A methionine sits in the middle of a largely helical site on the RIIa domain-containing protein from Saprolegniaceae, among leucines, valines and isoleucines interspersed with charged and polar side chains. This protein is the target for a helical minibinder of 80 residues. Every structure and binding effect described here is computed, and none is measured.

Target sequence: MDVLTDAQLAALNQAKVGIRMDNEKYIRAHPELDLVMRALVKAVLRDRPANVTAYAHEYFARDLSILRSEITGTTPPRS

Starting binder sequence: SEEDKKLIREALNIVDKALEKGEFTKSDRNELVDIGEQLSPPYSALFLWFLDVIEEEGVEDVKIILELIKFFLEFLFANA

Structure prediction before any mutation:
Amino acid sequence: MDVLTDAQLAALNQAKVGIRMDNEKYIRAHPELDLVMRALVKAVLRDRPANVTAYAHEYFARDLSILRSEITGTTPPRS
Amino acid sequence: SEEDKKLIREALNIVDKALEKGEFTKSDRNELVDIGEQLSPPYSALFLWFLDVIEEEGVEDVKIILELIKFFLEFLFANA
Repeated sequence: MDVLTDAQLAALNQAKVGIRMDNEKYIRAHPELDLVMRALVKAVLRDRPANVTAYAHEYFARDLSILRSEITGTTPPRS
Repeated sequence: SEEDKKLIREALNIVDKALEKGEFTKSDRNELVDIGEQLSPPYSALFLWFLDVIEEEGVEDVKIILELIKFFLEFLFANA
């Protein structure tokens, strides 16, 4: 049987809906993750670094308080 | 897990091939989404969500899209 039955297709679609709902719940439980990752994407679009991967790794090497300051637009303390 | 690492390596291969072509097609995105749905719950949630973030932020530069996806996959791999 190379083709899914109607029941199998319905079960697969329900599982996909469940995955999406669980994913949203997980993301909502980690709101600082959402803020940090969106800030990274915006910073990459703004700064247009030649090496995005290296830029992102350096972005995450910073202390969380520094990253929060960049999100809010304040100057982070240098360390 | 080894299963998540295998899936992430497969996704990285897709991204590397797209970078070589200089194109990120709907087929490529669908393949990445399919892999994301197979990942264990924390990685599945993070990867699929990140793909949505890239689209929502309106990233149109193919190289930037692919390099962001690659970074995130490498991040997930290191934590899997």

Each design makes one or more substitutions in the parent sequence, meaning the best binder up to that point, and is compared with it. Substitutions are always in the binder. At the outset, the model cannot place the binder on the target with confidence.

The first design pairs V33→E in the binder's helix 2 with F71→V in helix 4. With no reliable pose, neither original residue has known contacts. According to the prediction, the pair makes the binder no better or worse at holding the target. The pose remains uncertain, so little can be learned about either position, and the parent sequence stays as it is.

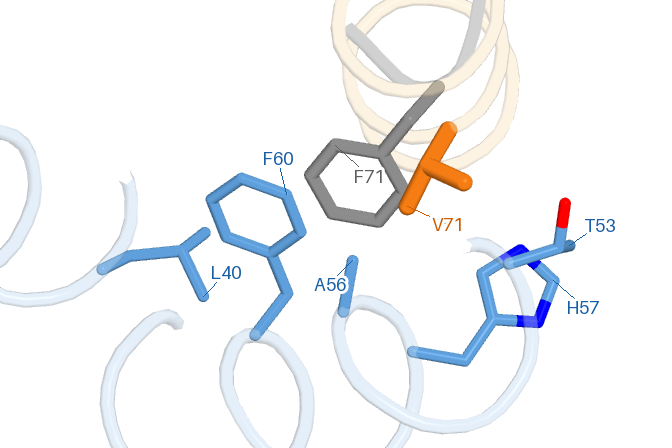
F71→V near target L40, T53, A56, H57 and F60, with the old side chain in gray, the new one in orange and target residues in blue. Each close-up shows one of several predicted models, with close polar atoms joined by dashes; some don't hold up in repeat predictions, and the text doesn't count them.

I64→V shortens a helix 4 side chain that likewise has no assigned contacts. Here the substitution keeps predicted binding about steady. The valine is modelled against target V52, but that small hydrophobic contact brings no clear benefit, and it is not carried forward.

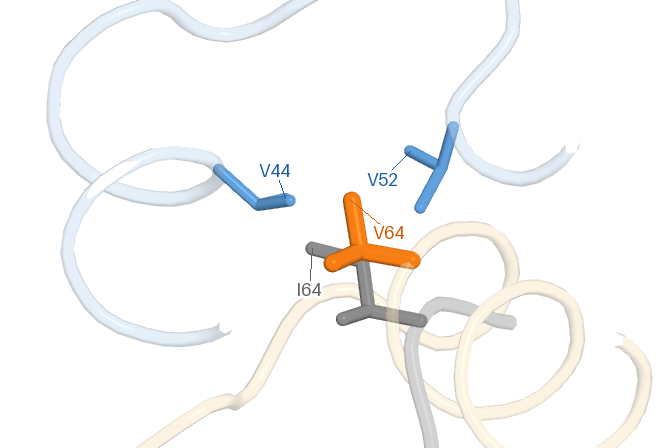
I64→V beside target V44 and V52.

W49→Q replaces a tryptophan in helix 3, also without known contacts, with a smaller, flexible amide. It yields a binder that, compared to the parent sequence, is predicted to grip the target far more firmly. A defined pose emerges, with the glutamine lying against target I27 and M37 and hydrogen bonding to target D34. A plausible reason is that the broad, rigid indole keeps helix 3 from settling onto this surface. This design becomes the parent sequence.

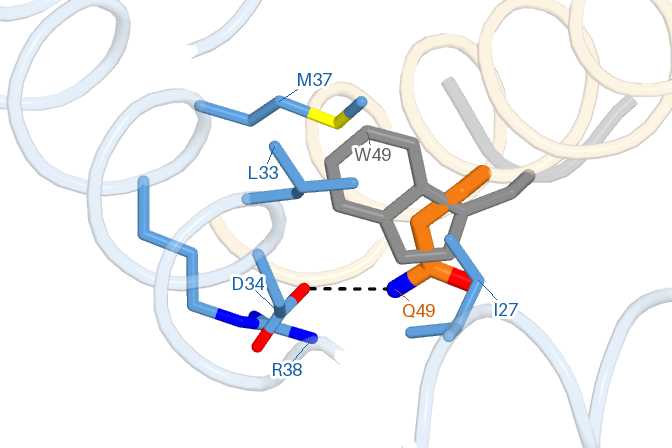
W49→Q among target I27, L33, D34, M37 and R38.

A45→M lengthens a helix 3 residue that rests against target N23 and Y26. In silico, it should lower affinity for the target. The methionine keeps Y26 but loses N23, and the neighboring binder residue S44 loses its hydrogen bond to N23, although binder L76 now reaches target I71. The longer side chain probably props this end of the helix away from the target. The alanine stays.

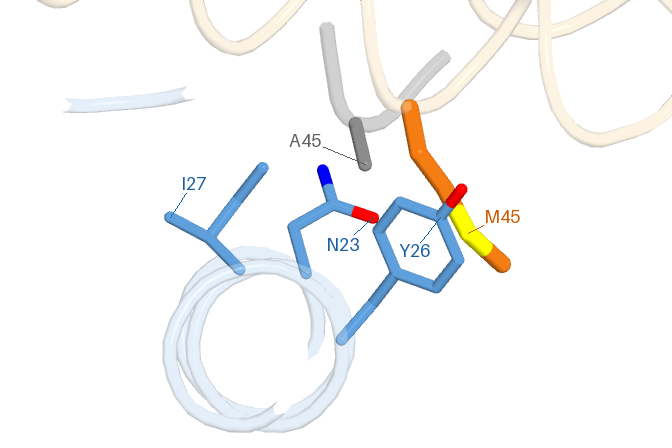
A45→M next to target N23, Y26 and I27.

E56→V removes a helix 3 glutamate that forms a salt bridge with target R38. Swapped into the parent sequence, the change does not appreciably alter predicted binding. The valine only grazes R38. The ion pair appears to contribute little, as is common where water competes for both charges. The substitution is not kept.

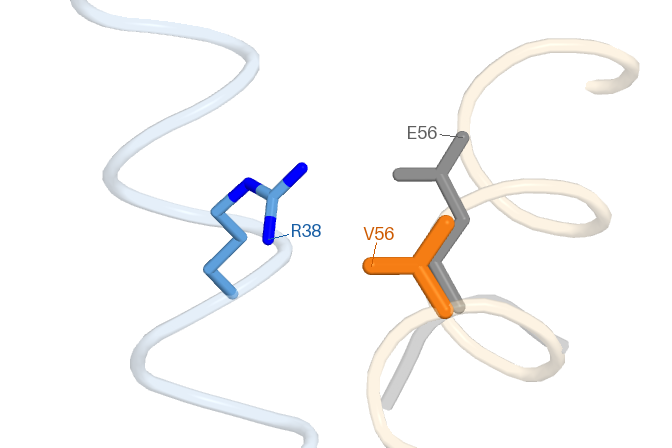
E56→V facing target R38.

E57→G strips the side chain from the next position in helix 3, which also pairs with target R38 and lies against target V41 and K42. According to the prediction, the binder is about as good at holding the target as before. The glycine makes only a glancing contact with target L45, while binder A45 picks up target I27. This glutamate also seems dispensable, perhaps because binder E56 remains available to R38. The parent sequence is unchanged.

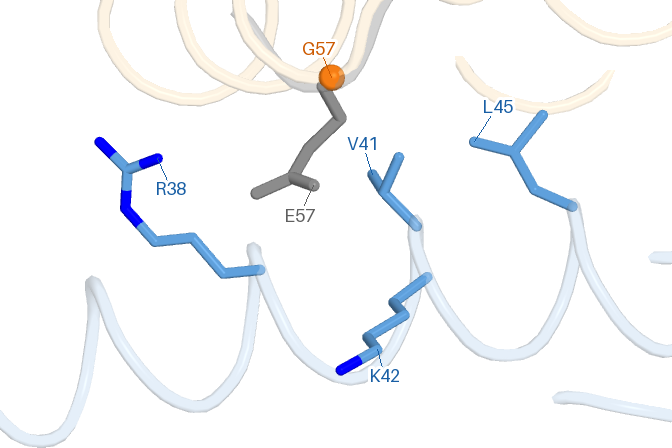
E57→G with target R38, V41, K42 and L45.

F71→Y and F72→Y together add hydroxyls to adjacent rings in helix 4. Binder F71 nestles among target L40, V52, T53, A56, H57 and L64, and F72 touches target M37. Here the pair lowers computed binding. Y71 loses target V52 and L64, Y72 hardly reaches M37, and binder L46 also comes off M37, despite some new contacts at binder A45 and L68. Burying a hydroxyl among nonpolar groups is costly and may explain the result, though it cannot be assigned to either tyrosine alone. Both phenylalanines stay.

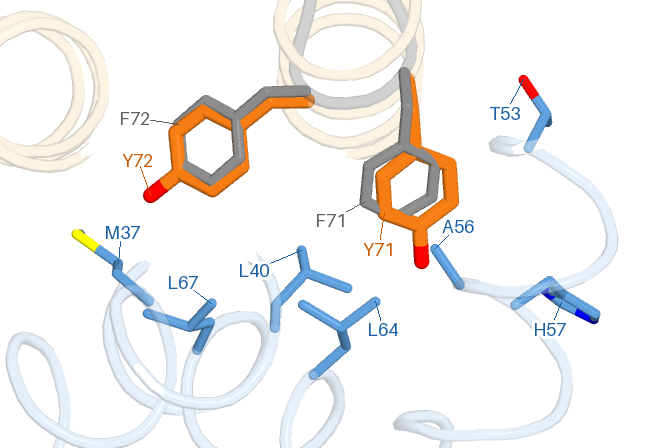
F71→Y and F72→Y with target M37, L40, T53, A56, H57, L64 and L67.

Q49→Y puts a ring in place of the glutamine that touches target I27 and M37 and hydrogen bonds to D34. The resulting binder is expected to grip the target about as firmly as the parent sequence. The tyrosine preserves those contacts, also leans on D34 and adds a hydrogen bond to target R38. An aromatic residue can therefore fit here, which suggests that the difficulty with tryptophan lies in its particular size or shape. The glutamine is retained.

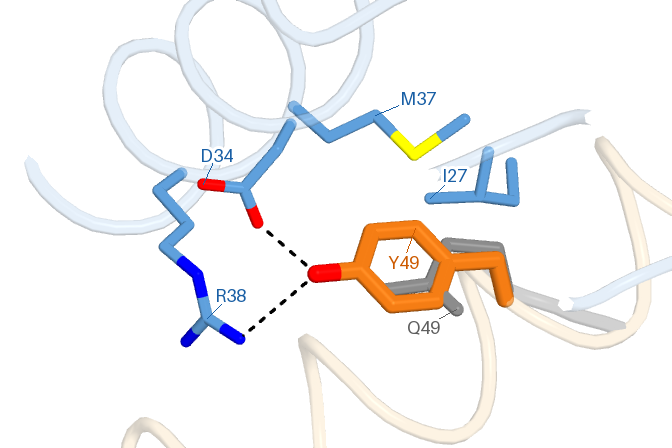
Q49→Y among target I27, D34, M37 and R38.

P41→L, in the loop before helix 3, comes together with I64→L in helix 4. The proline has no consistent contact with the target, and the isoleucine rests on target R48. In silico, the pair should raise affinity. Binder L41 brushes target D22, N23 and Y26, while binder L64 lies against target V44 and L45. Elsewhere, binder A45 gains target I27 and binder F72 loses target M37. The better hydrophobic match at position 64 is a likely contributor, but the proline's removal may matter too. Both leucines enter the parent sequence.

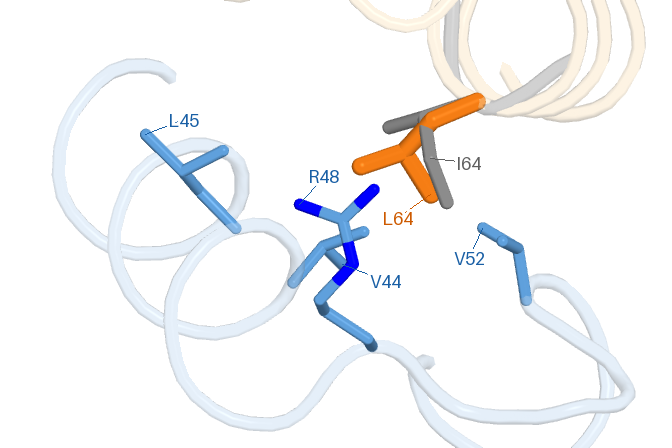
I64→L with target V44, L45, R48 and V52.

F75→L shrinks a helix 4 residue that spans target L64, L67, R68 and I71. Swapped into the parent sequence, it impairs predicted binding. The leucine finds no stable contact, and nearby packing shifts, with binder N79 leaving target R68 and binder F71 trading target V52 for H57. Being hydrophobic is apparently not enough here, since the patch seems to need the reach and flat face of the ring. The phenylalanine stays.

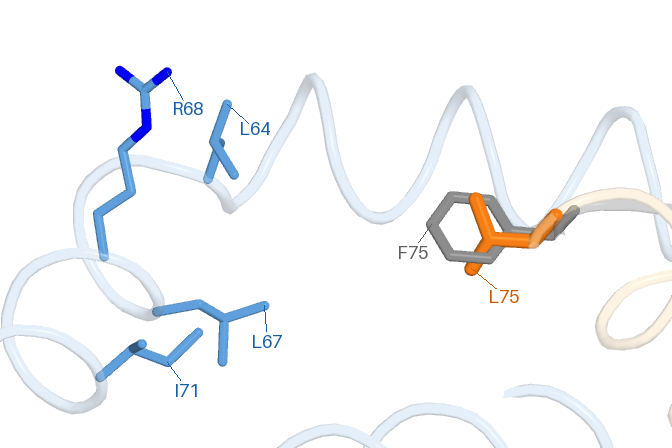
F75→L opposite target L64, L67, R68 and I71.

S44→H replaces a serine near the start of helix 3 that hydrogen bonds to target N23. According to the prediction, this makes the binder worse at holding the target. The histidine also bonds to N23, so the contacts do not explain the loss. The larger ring may be harder to accommodate, and it is not adopted.

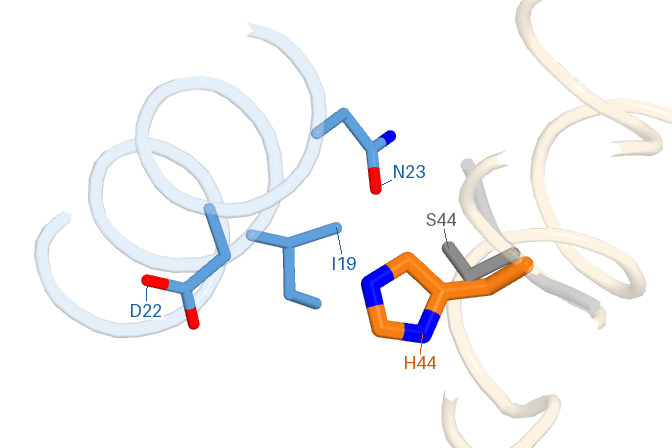
S44→H near target I19, D22 and N23.

A45→Y places a large ring where the alanine now touches target N23, Y26 and I27. Here the substitution lowers modelled binding. The tyrosine keeps Y26 and I27 and extends to target M37, but loses N23. Binder Q49 comes off I27 and binder V53 off M37, and binder E57 loses its salt bridge, while new contacts form around target V41 and L45. As with methionine, extra bulk seems to displace helix 3 from its close fit, and the alanine remains.

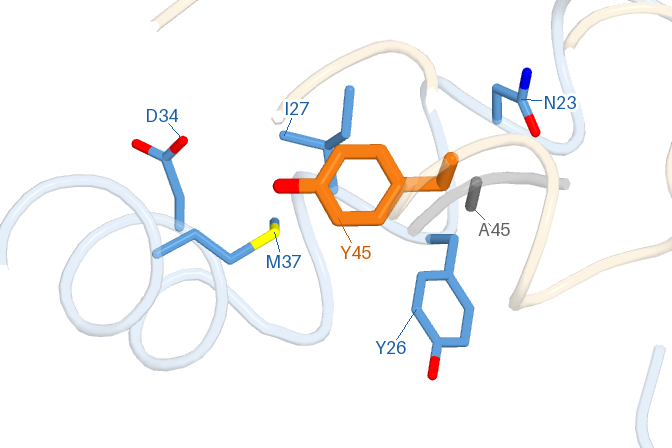
A45→Y with target N23, Y26, I27, D34 and M37.

L46→V in helix 3 and L68→I in helix 4 bring in side chains that branch close to the backbone. Binder L46 contacts target L33, M37 and I71, and binder L68 contacts target V41 and V44. The pair yields a binder predicted to grip the target about as firmly as the parent sequence. V46 keeps only I71 and I68 only V44. Binder F72 regains M37, but several other contacts lapse, so the contacts do not readily explain the even result. Neither substitution is carried forward.

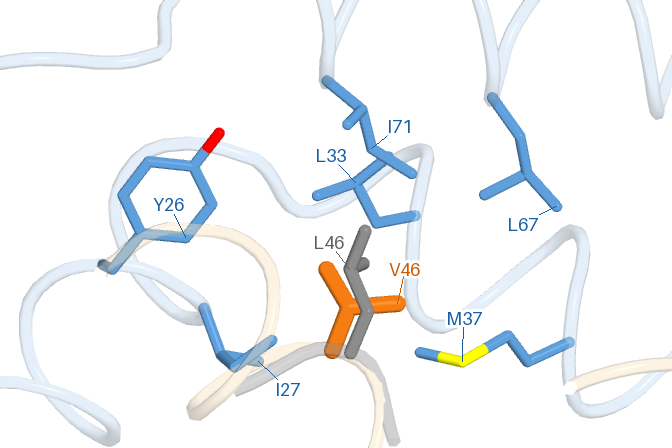
L46→V with target Y26, I27, L33, M37, L67 and I71.

A45→E is combined with F71→Y. The helix 3 alanine sits against target N23, Y26 and I27, and the helix 4 phenylalanine against target L40, V52, T53, A56 and L64. In silico, the pair should lower affinity sharply. The model no longer settles on a pose, so no new contacts can be read. A charge in a tight spot and a hydroxyl in a mostly nonpolar pocket could each be responsible, in keeping with the earlier designs that put larger residues at 45 or tyrosine at 71. The parent sequence stands.

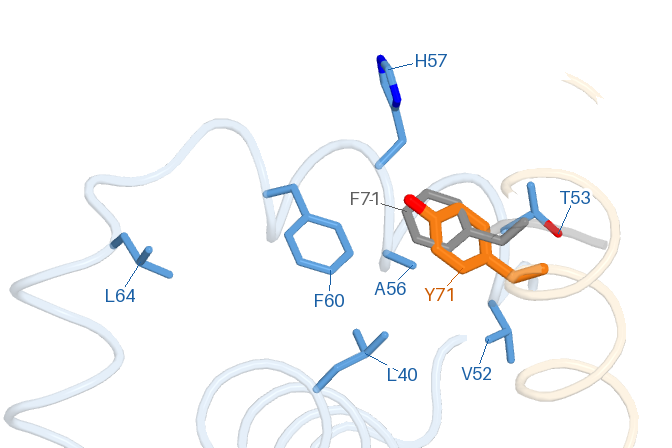
F71→Y among target L40, V52, T53, A56, H57, F60 and L64.

Q49→I exchanges the glutamine, with its packing on target I27 and M37 and its hydrogen bond to D34, for a purely nonpolar residue. Swapped into the parent sequence, it leaves predicted binding essentially unaltered. The isoleucine keeps I27 and M37 and gives up the hydrogen bond, while other contacts are both gained and lost. Glutamine, tyrosine and isoleucine all cover I27 and M37, so that packing probably matters more than the bond to D34. The glutamine stays.

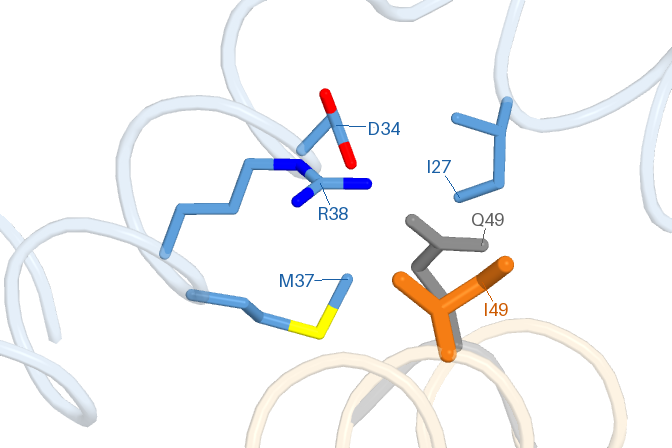
Q49→I among target I27, D34, M37 and R38.

E67→D shortens an acidic residue in helix 4 that touches target V52. According to the prediction, the binder is no better or worse at holding the target. The aspartate still meets V52, which may be why length matters little. Elsewhere, binder D61 loses its salt bridge to target R48 and binder E37 gains a contact with target K16. The substitution is not kept.

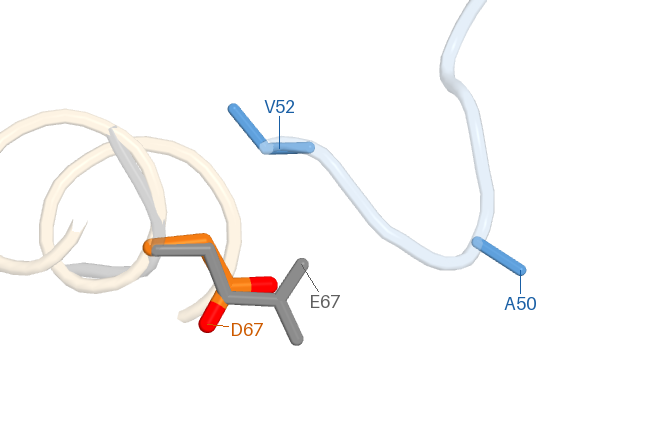
E67→D near target A50 and V52.

V53→I adds one carbon to a helix 3 residue seated on target M37, R38 and V41. Here the substitution raises predicted binding. The isoleucine has the same partners and probably fills the space between them more completely. Binder L41 and L46 now pack against target Y26, and binder E37 forms a salt bridge with target R20. Binder E57 lets go of target R38 and V41, and binder N79 of target I71. This design becomes the parent sequence.

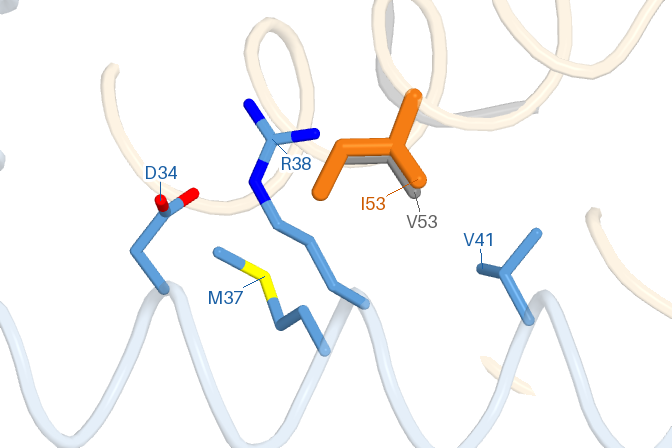
V53→I against target D34, M37, R38 and V41.

P42→D and F50→M both fall in helix 3. The proline lies against target Y26 and I71, and the phenylalanine against target M37, L40 and V41. The pair yields a binder that is expected to grip the target less firmly than the parent sequence. The aspartate keeps the proline's partners and adds a hydrogen bond to target T75, but the methionine only skims M37 and V41. Binder L46, I54 and F71 also lose contacts, with target Y26, V41 and L40 respectively. Looser hydrophobic packing is the likely cause, although the two substitutions cannot be separated. Neither is kept.

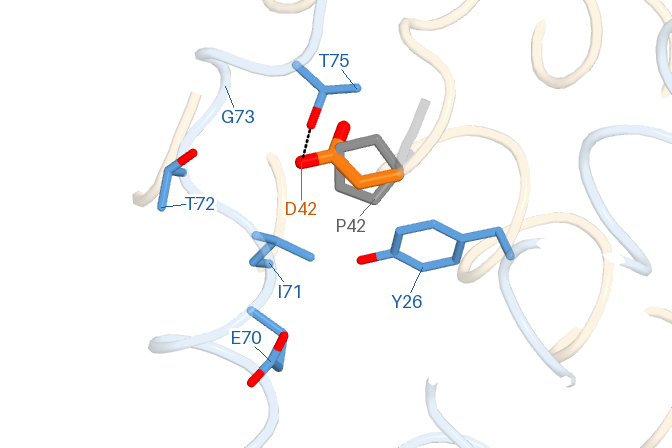
P42→D with target Y26, E70, I71, T72, G73 and T75.

I54→K in helix 3 and F72→E in helix 4 introduce charges at positions that touch target V41 and M37 respectively. In silico, the pair should greatly lower affinity for the target. No reliable pose remains. Charged groups are poorly suited to these nonpolar partners and might also disturb the packing between the binder's own helices, but the share of each substitution is unknown. The parent sequence is retained.

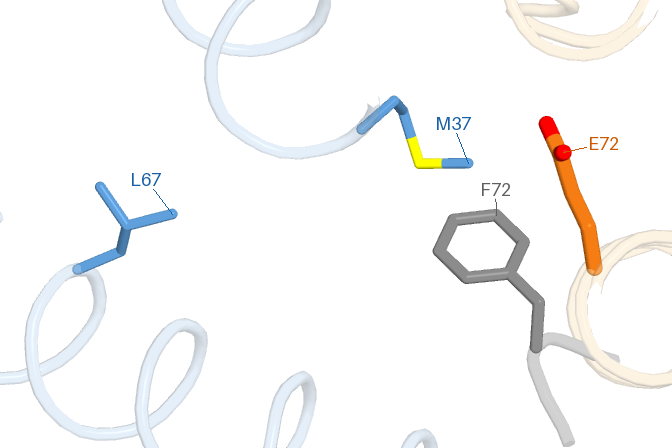
F72→E near target M37 and L67.

The best design overall is the one made by V53→I, which also carries W49→Q, P41→L and I64→L. It has a confidently modelled interface and is predicted to bind far better than the starting binder.

Final binder sequence: SEEDKKLIREALNIVDKALEKGEFTKSDRNELVDIGEQLSLPYSALFLQFLDIIEEEGVEDVKLILELIKFFLEFLFANA

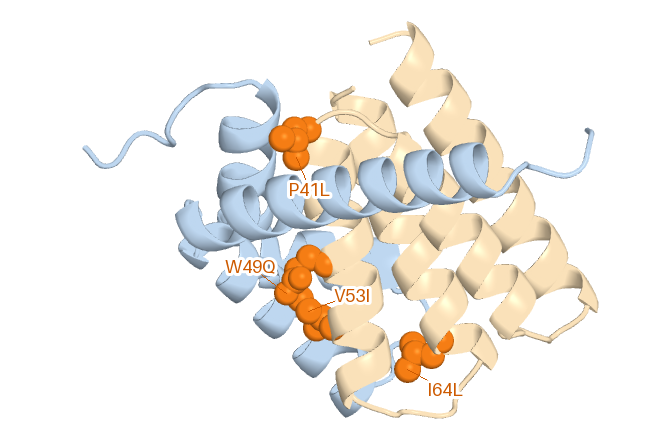
The whole final complex, with the target in pale blue, the binder in pale orange and the side chains that differ from the start as orange spheres.

The predictions favor a binder that presents a closely fitted hydrophobic face on helices 3 and 4. Binder L46, F50, I53, I54 and F72 cover the region around target M37 and V41, with isoleucine preferred to valine at 53. Binder L64 and L68 meet target V44 and L45. Phenylalanine is favored at 75, across target L64, L67, R68 and I71, and seems best kept at 71, by target L40, V52 and A56, and at 50, though the evidence for those two comes from paired substitutions.

Near target N23, Y26 and I27, the predictions favor small residues, with serine at binder position 44 and alanine at 45. Position 49 accepts glutamine, tyrosine or isoleucine over target I27 and M37. The acidic residues at 56, 57 and 67 each tolerate the substitution tried, and neither salt bridge to target R38 appears essential on its own. The computed results argue against tryptophan at 49, bulk at 44 or 45 and leucine at 75. Less conclusively, they also argue against hydroxyls or charges on the hydrophobic face at 54, 71 and 72.